Biochemist: The target is large ribosomal subunit protein uL22c from Nitzschia: MMTQQYYKAIIKYVKMSPLKIRRVINQIRGCSYENALMIIRFLPYRATKPIWKLINSAVANAVYQKKLDKKKLFITQIFVNEGPKLKKLRFRAKGKTNKVLKPTSHITIALKEQI

The starting nanobody is: QVQLVESGGGLVQAGGSLRLSCVVSGSISGRYIMGWYRQAPGKQRELVAAIPYRGEIYYVDSVKGRFTISKDNAKKTVYLQMNSLKPEDTADYFCNLRRLLDYPTQVWGQGTQVTVSS

A model of the two together, with the target as the first chain:
Amino acid sequence: MMTQQYYKAIIKYVKMSPLKIRRVINQIRGCSYENALMIIRFLPYRATKPIWKLINSAVANAVYQKKLDKKKLFITQIFVNEGPKLKKLRFRAKGKTNKVLKPTSHITIALKEQI
Amino acid sequence: QVQLVESGGGLVQAGGSLRLSCVVSGSISGRYIMGWYRQAPGKQRELVAAIPYRGEIYYVDSVKGRFTISKDNAKKTVYLQMNSLKPEDTADYFCNLRRLLDYPTQVWGQGTQVTVSS
Repeated sequence: MMTQQYYKAIIKYVKMSPLKIRRVINQIRGCSYENALMIIRFLPYRATKPIWKLINSAVANAVYQKKLDKKKLFITQIFVNEGPKLKKLRFRAKGKTNKVLKPTSHITIALKEQI
Repeated sequence: QVQLVESGGGLVQAGGSLRLSCVVSGSISGRYIMGWYRQAPGKQRELVAAIPYRGEIYYVDSVKGRFTISKDNAKKTVYLQMNSLKPEDTADYFCNLRRLLDYPTQVWGQGTQVTVSS
């Protein structure tokens, strides 16, 4: 392989379950940068927004910090892990509150140049 | 199984036009994207244009305004109209079908060569 450099990034505490994240990242694993963005445009899922932002941020940093060629980048790894559940209070009549647990996710992406 | 067969490639002078066809055999249902990709010698295969089962057509910037992707559902055919061809458009052109499943699958055609001379 001509280049040994790659770029890895993680976004933590995304307020969405890992299942919802996996529906999107499974579509784009192994795709080129441009192909991944094309596929994401056609998916009707809410998870597309944070993943779009992650991909664009990771690519920009890969170009800026590692001098990688944007046109040659592909997603070598992308996966999601469960984060901590966040407690949220729900106000009710009579001054009582309920605790609701909201899932979070951590998304990791690795980009590499393809020769 | 689904199979894709491309046709319409050839040699053309710069500024000329070609129309590529991709005939689909088999049944397609559900969520999918059909597209055209190209690969020049020594280069990566790159997206050119895509047409989804539903929604907006997509073009890469380098072909926008010159290329038009379309489909004919009755003939099970996807077309790529290529106008104002440039030498840098020279490549093998491949039809692709991607099913948007939890574990997506792809089908590729064998390709059709487009050569644009100066």

Structural biologist: All structures and binding outcomes here are predictions from modeled interfaces, not measurements.

Biochemist: Numbering each chain sequentially, what does leucine 100 to arginine do in the binder's CDR3?

Structural biologist: Leu100 grazes the target's Gln27, Ile39 and Leu43. Predicted affinity decreases sharply, and the variant cannot be placed reliably. A charge probably sits badly beside this largely hydrophobic patch.

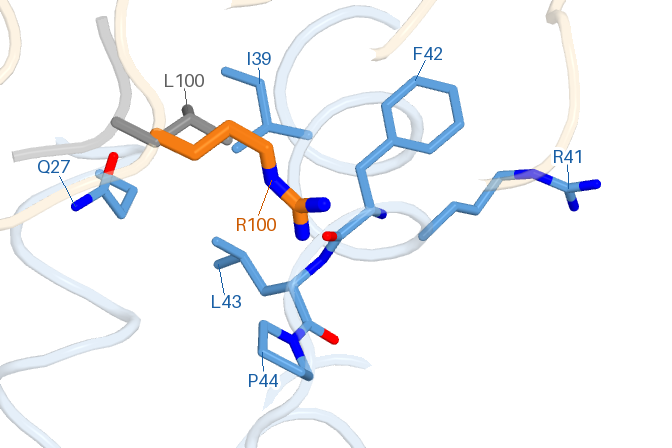
Leucine 100 to arginine overlaid on the incumbent's pose, old side chain gray and new orange, with target residues including Gln27, Ile39 and Leu43 in blue. The close-ups each come from a single predicted structure, whose polar contacts are dashed; the text follows the consensus of the predictions, so the two can differ.

Biochemist: What about glutamate 56 to proline, in CDR2?

Structural biologist: Glu56 only brushes the target's Arg41 and Phe42. The replacement is predicted to be neutral. Proline rests against Phe42, apparently without adding enough to matter, so the starting design remains the incumbent.

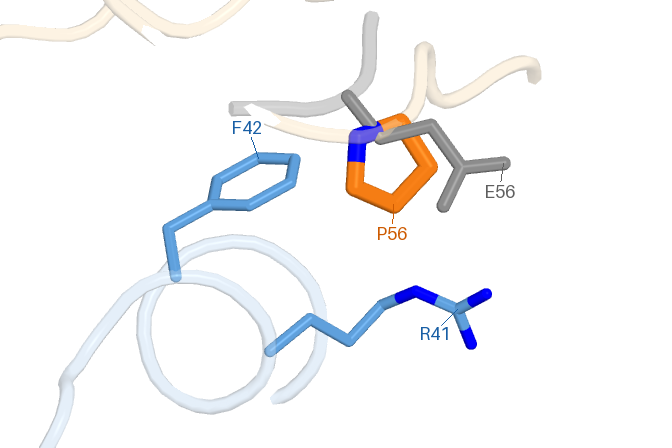
Glutamate 56 to proline beside target Arg41 and Phe42.

Biochemist: And tyrosine 103 to threonine, in CDR3?

Structural biologist: Tyr103 has no persistent contact with the target. Computed binding holds level. Threonine makes none either, which likely explains the indifference.

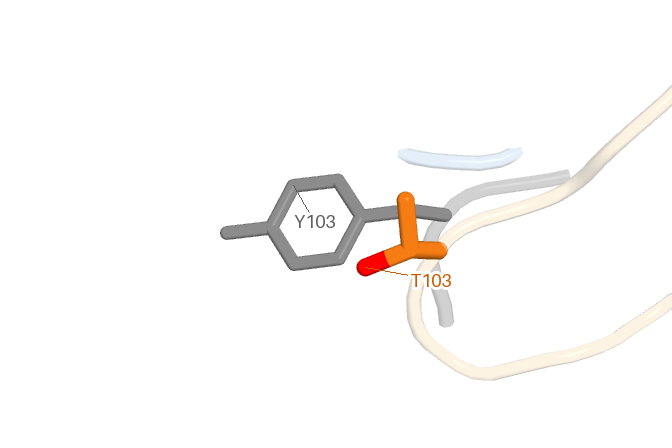
Tyrosine 103 to threonine, with no target residue near enough to draw.

Biochemist: How does alanine 50 to tyrosine fare?

Structural biologist: Ala50, in CDR2, lies against the target's Met38. The variant is far inferior by the score, and its binding mode is uncertain. I infer that a space suited to a methyl group cannot take a phenol ring.

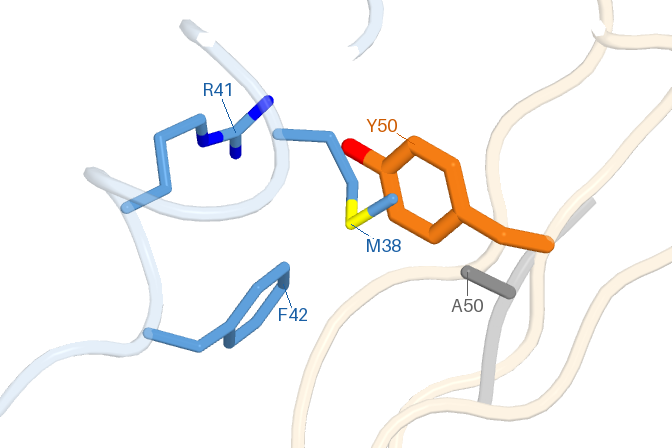
Alanine 50 to tyrosine near target Met38, Arg41 and Phe42.

Biochemist: Staying in CDR2, what about tyrosine 58 to serine?

Structural biologist: Tyr58 covers the target's Met38, Arg41 and Phe42. Predicted affinity is essentially unchanged. Serine keeps only Phe42, while the binder's Ile33 loses Met38 and its Tyr37 loses Asn35. Other contacts may compensate: the binder's Ala50 reaches Phe42, and its Leu47 and Asp61 form backbone hydrogen bonds with the target's Asn35 and Glu34, respectively.

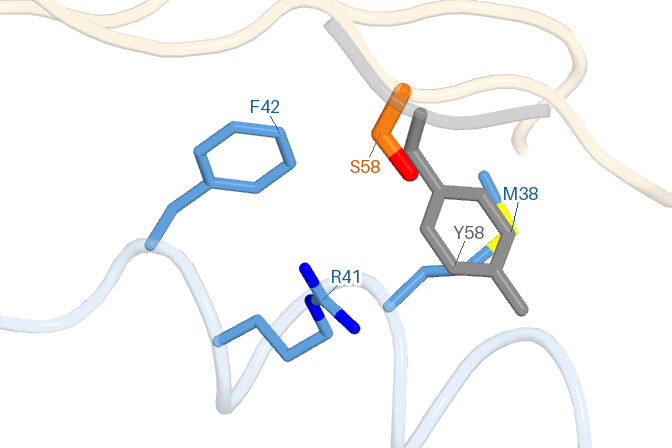
Tyrosine 58 to serine beside target Met38, Arg41 and Phe42.

Biochemist: What happens with leucine 100 to asparagine?

Structural biologist: This removes the leucine's light contact with the target's Gln27, Ile39 and Leu43. It is predicted to be strongly deleterious, leaving no trustworthy pose. Asparagine is uncharged, so polarity itself may be the difficulty.

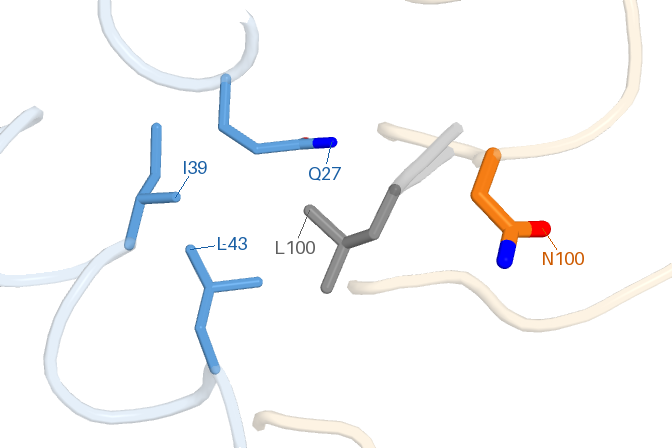
Leucine 100 to asparagine overlaid on the incumbent's pose, near target Gln27, Ile39 and Leu43.

Biochemist: And leucine 100 to glutamate?

Structural biologist: An acid replaces the leucine bordering that same patch. Computed binding goes down, though less steeply, and the placement is again unreliable. With either charge disfavored, the likely cost is shielding a polar group from water.

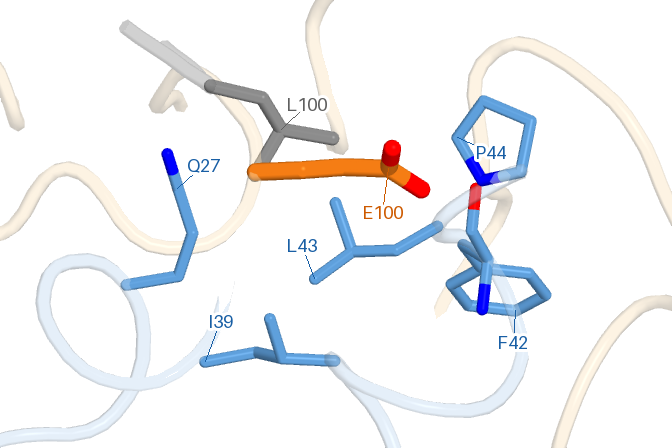
Leucine 100 to glutamate overlaid on the incumbent's pose, near target Gln27, Ile39, Phe42 and Leu43.

Biochemist: What does tyrosine 58 to glycine do?

Structural biologist: It strips away the ring lying on the target's Met38, Arg41 and Phe42. The result is predicted to be neutral. Glycine hardly reaches those residues, and contacts elsewhere shift just as with serine, suggesting that this interface can resettle without the ring.

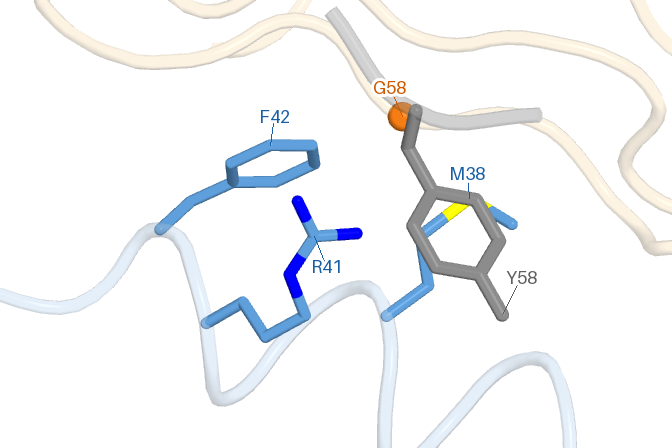
Tyrosine 58 to glycine beside target Met38, Arg41 and Phe42.

Biochemist: How about arginine 98 to phenylalanine, in CDR3?

Structural biologist: Arg98 hydrogen-bonds to the backbone of the target's Gln27 and leans on Ile39. Predicted affinity decreases, and no dependable arrangement emerges. A rigid ring probably cannot reproduce arginine's flexible reach and polar tip.

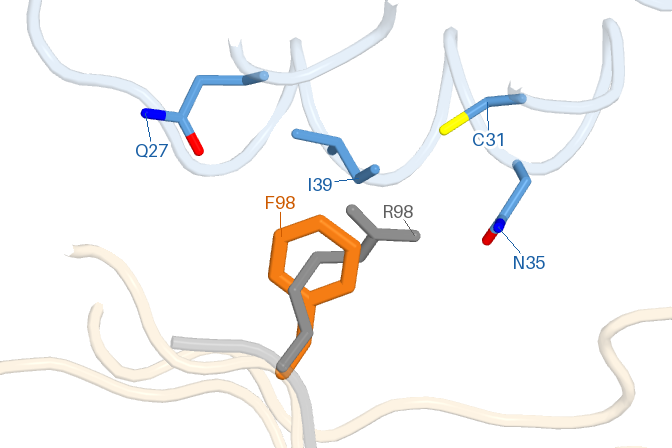
Arginine 98 to phenylalanine overlaid on the incumbent's pose, near target Gln27, Cys31, Asn35 and Ile39.

Biochemist: And leucine 100 to phenylalanine?

Structural biologist: The leucine sits loosely by the target's Gln27, Ile39 and Leu43. By the score, the variant is on a par with the incumbent. Phenylalanine nestles against all three, so hydrophobic character seems to matter more than extra contact.

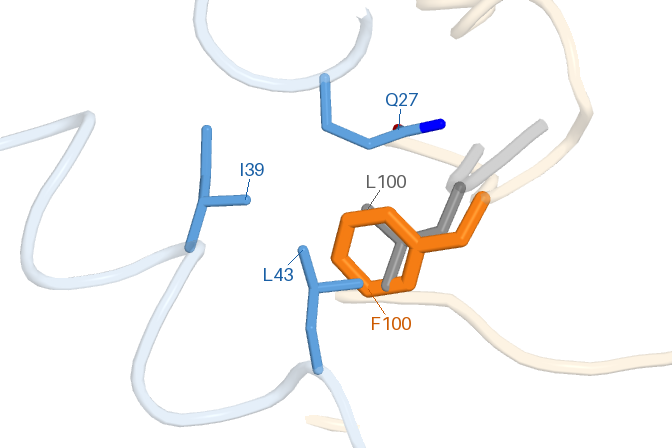
Leucine 100 to phenylalanine beside target Gln27, Ile39 and Leu43.

Biochemist: What about arginine 98 to tyrosine?

Structural biologist: This exchanges the side chain that engages the target's Gln27 backbone and Ile39. Computed binding goes down steeply, with the pose left in doubt. Adding a hydroxyl apparently does not make a ring a substitute for arginine.

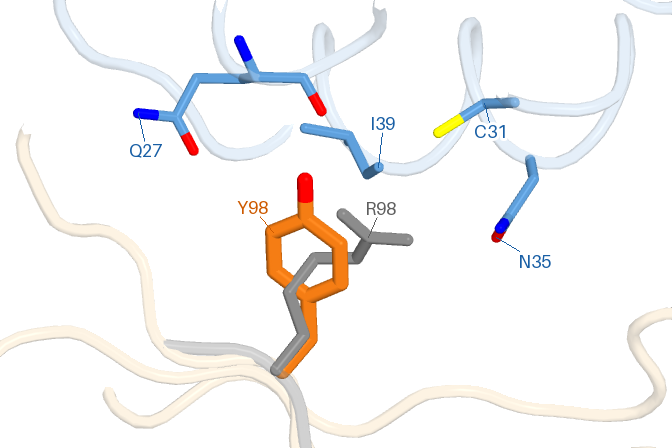
Arginine 98 to tyrosine overlaid on the incumbent's pose, near target Gln27, Cys31, Asn35 and Ile39.

Biochemist: How does glutamate 56 to isoleucine compare?

Structural biologist: Glu56 skims the target's Arg41 and Phe42. Predicted affinity stays about the same. Isoleucine is equally peripheral, suggesting that the acid contributes little here. The incumbent is still the starting design.

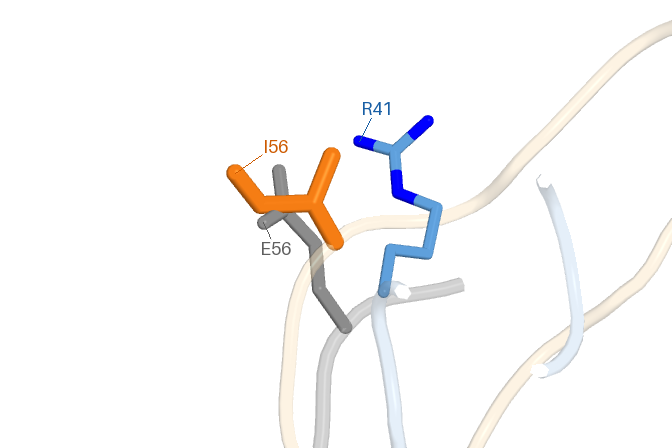
Glutamate 56 to isoleucine near target Arg41.

Biochemist: What does aspartate 102 to tyrosine do, in CDR3?

Structural biologist: Asp102 makes glancing contact with the target's Asn26 and Gln27. Predicted affinity increases greatly, and this variant becomes the incumbent. Tyr102 lies against the target's Arg23 and forms a backbone hydrogen bond with Asn26. Aromatic rings pair well with arginine's long side chain and flat charged end, which plausibly helps. The binder's Tyr58 also gains packing and a hydrogen bond with the target's Glu34.

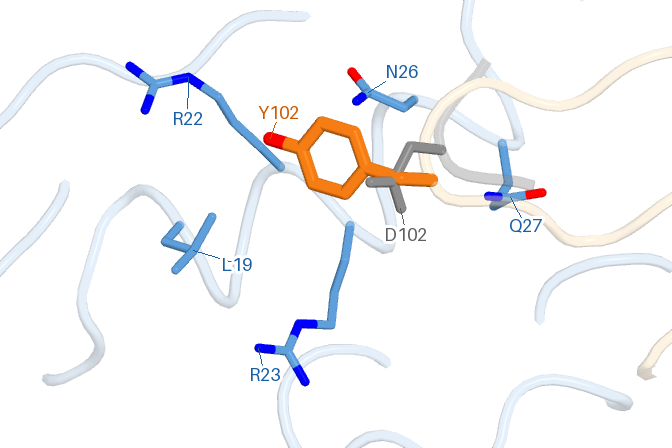
Aspartate 102 to tyrosine among target Leu19, Arg22, Arg23, Asn26 and Gln27.

Biochemist: On that background, what about isoleucine 57 to threonine?

Structural biologist: Ile57, in CDR2, makes no lasting target contact. The variant is superior by the score and takes over as incumbent. Threonine makes none either, so its own contacts do not explain the gain. The neighboring Tyr58 picks up contact with the target's Phe42, hinting at an indirect effect.

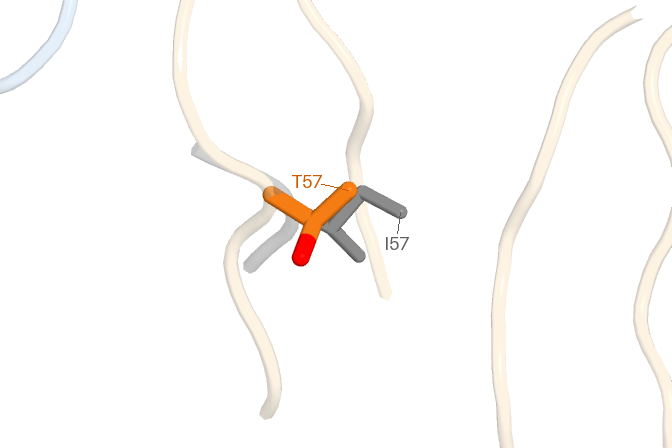
Isoleucine 57 to threonine, with no target residue near enough to draw.

Biochemist: And proline 52 to aspartate?

Structural biologist: Pro52, also in CDR2, rests on the target's Phe42. The replacement is predicted to be beneficial and joins the other two in the incumbent. Aspartate keeps that contact, the binder's Ala50 and Glu56 now press on Phe42, and its Arg54 hydrogen-bonds to the Phe42 backbone. Releasing proline's constraint may let the loop close around this residue.

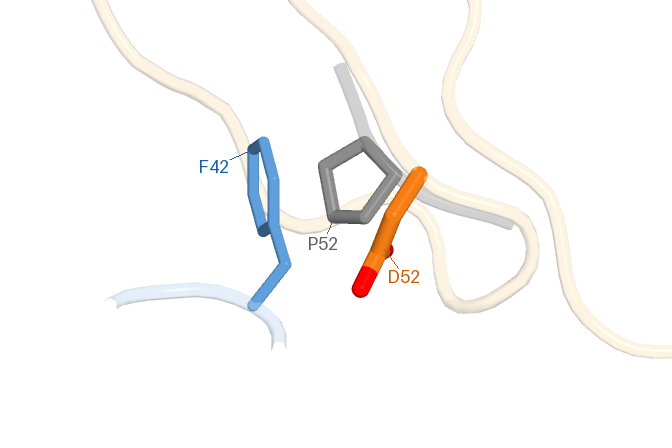
Proline 52 to aspartate beside target Phe42.

Biochemist: How does arginine 98 to tyrosine fare in this incumbent?

Structural biologist: Arg98 still holds the target's Gln27 backbone and touches Ile39. The variant is markedly inferior by the score. Tyrosine preserves both contacts and adds another hydrogen bond to Gln27, although the binder's Tyr58 loses its bond to the target's Glu34. The local contacts do not explain so large a drop; arginine's charge or flexibility may be what counts.

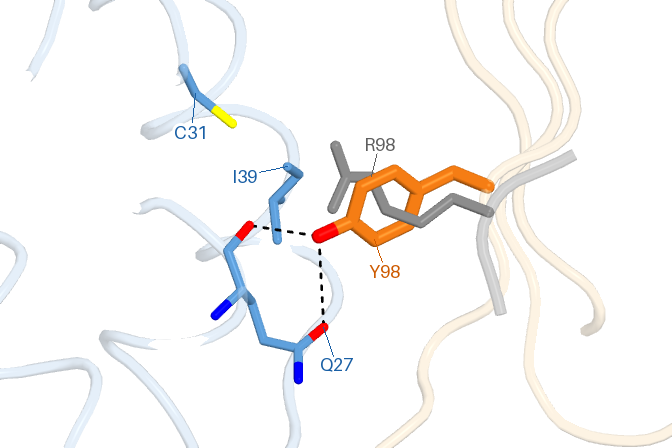
Arginine 98 to tyrosine near target Gln27, Cys31 and Ile39.

Biochemist: And glutamate 56 to proline on this background?

Structural biologist: Glu56 now lies against the target's Phe42. Computed binding hardly moves, and the incumbent stays. Proline maintains that contact while the binder's Ala50 loses its own with Phe42, so the position still appears permissive.

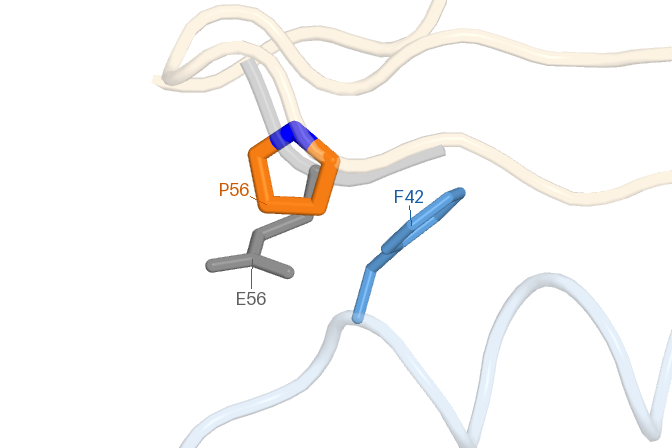
Glutamate 56 to proline beside target Phe42.

Biochemist: What about leucine 100 to arginine here?

Structural biologist: Leu100 now sits against the target's Leu43. Predicted affinity decreases substantially. Arginine finds no stable partner, and the binder loses its hydrogen bonds from Arg98 to Gln27 and from Tyr58 to Glu34, plus Ile33's packing with Ile39. The binder's Glu56 gains a salt bridge to the target's Arg41, and Tyr58 reaches the target's Leu37, but these apparently cannot offset losing a hydrophobic support.

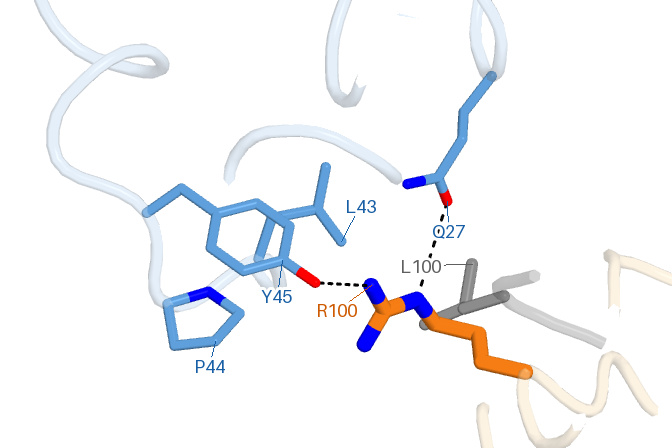
Leucine 100 to arginine near target Gln27, Leu43, Pro44 and Tyr45.

Biochemist: Which design is best overall?

Structural biologist: The incumbent combining aspartate 102 to tyrosine, isoleucine 57 to threonine and proline 52 to aspartate. It is far superior to the start by the score, with a confidently predicted interface.

Its sequence is: QVQLVESGGGLVQAGGSLRLSCVVSGSISGRYIMGWYRQAPGKQRELVAAIDYRGETYYVDSVKGRFTISKDNAKKTVYLQMNSLKPEDTADYFCNLRRLLYYPTQVWGQGTQVTVSS

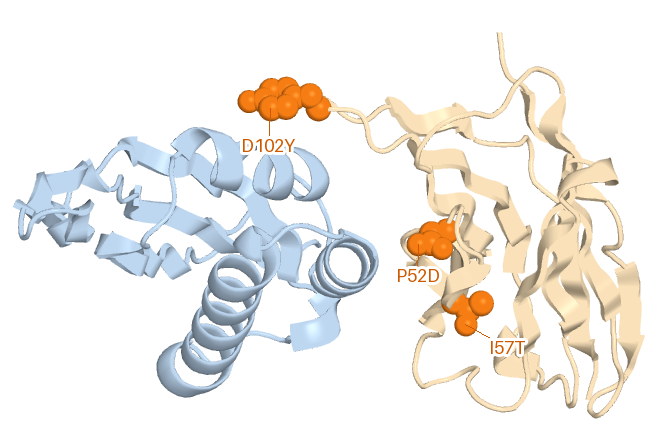
The final complex, target pale blue and binder pale orange, with side chains differing from the start as orange spheres.

Biochemist: So what does this target want from a binder?

Structural biologist: The predictions favor covering its hydrophobic Met38, Ile39, Phe42 and Leu43. On the binder, that means Ile33 and Leu47, a small residue at 50, and leucine or phenylalanine at 100. Aspartate at 52 and threonine at 57 are preferred, perhaps for shaping CDR2 around Phe42.

Along the target's Arg23, Asn26 and Gln27, they favor tyrosine at binder position 102 and arginine at 98, accompanied by Leu101's backbone hydrogen bond and Pro104's packing. The binder's Arg31 and Tyr37 hydrogen-bond to the target's Tyr45 and Asn35, though neither is varied here.

Binder position 56 tolerates the replacements tried, as do 58 and 103 in the starting design. The predictions argue against polar or charged side chains at 100, aromatic rings at 98 and bulk like tyrosine's at 50.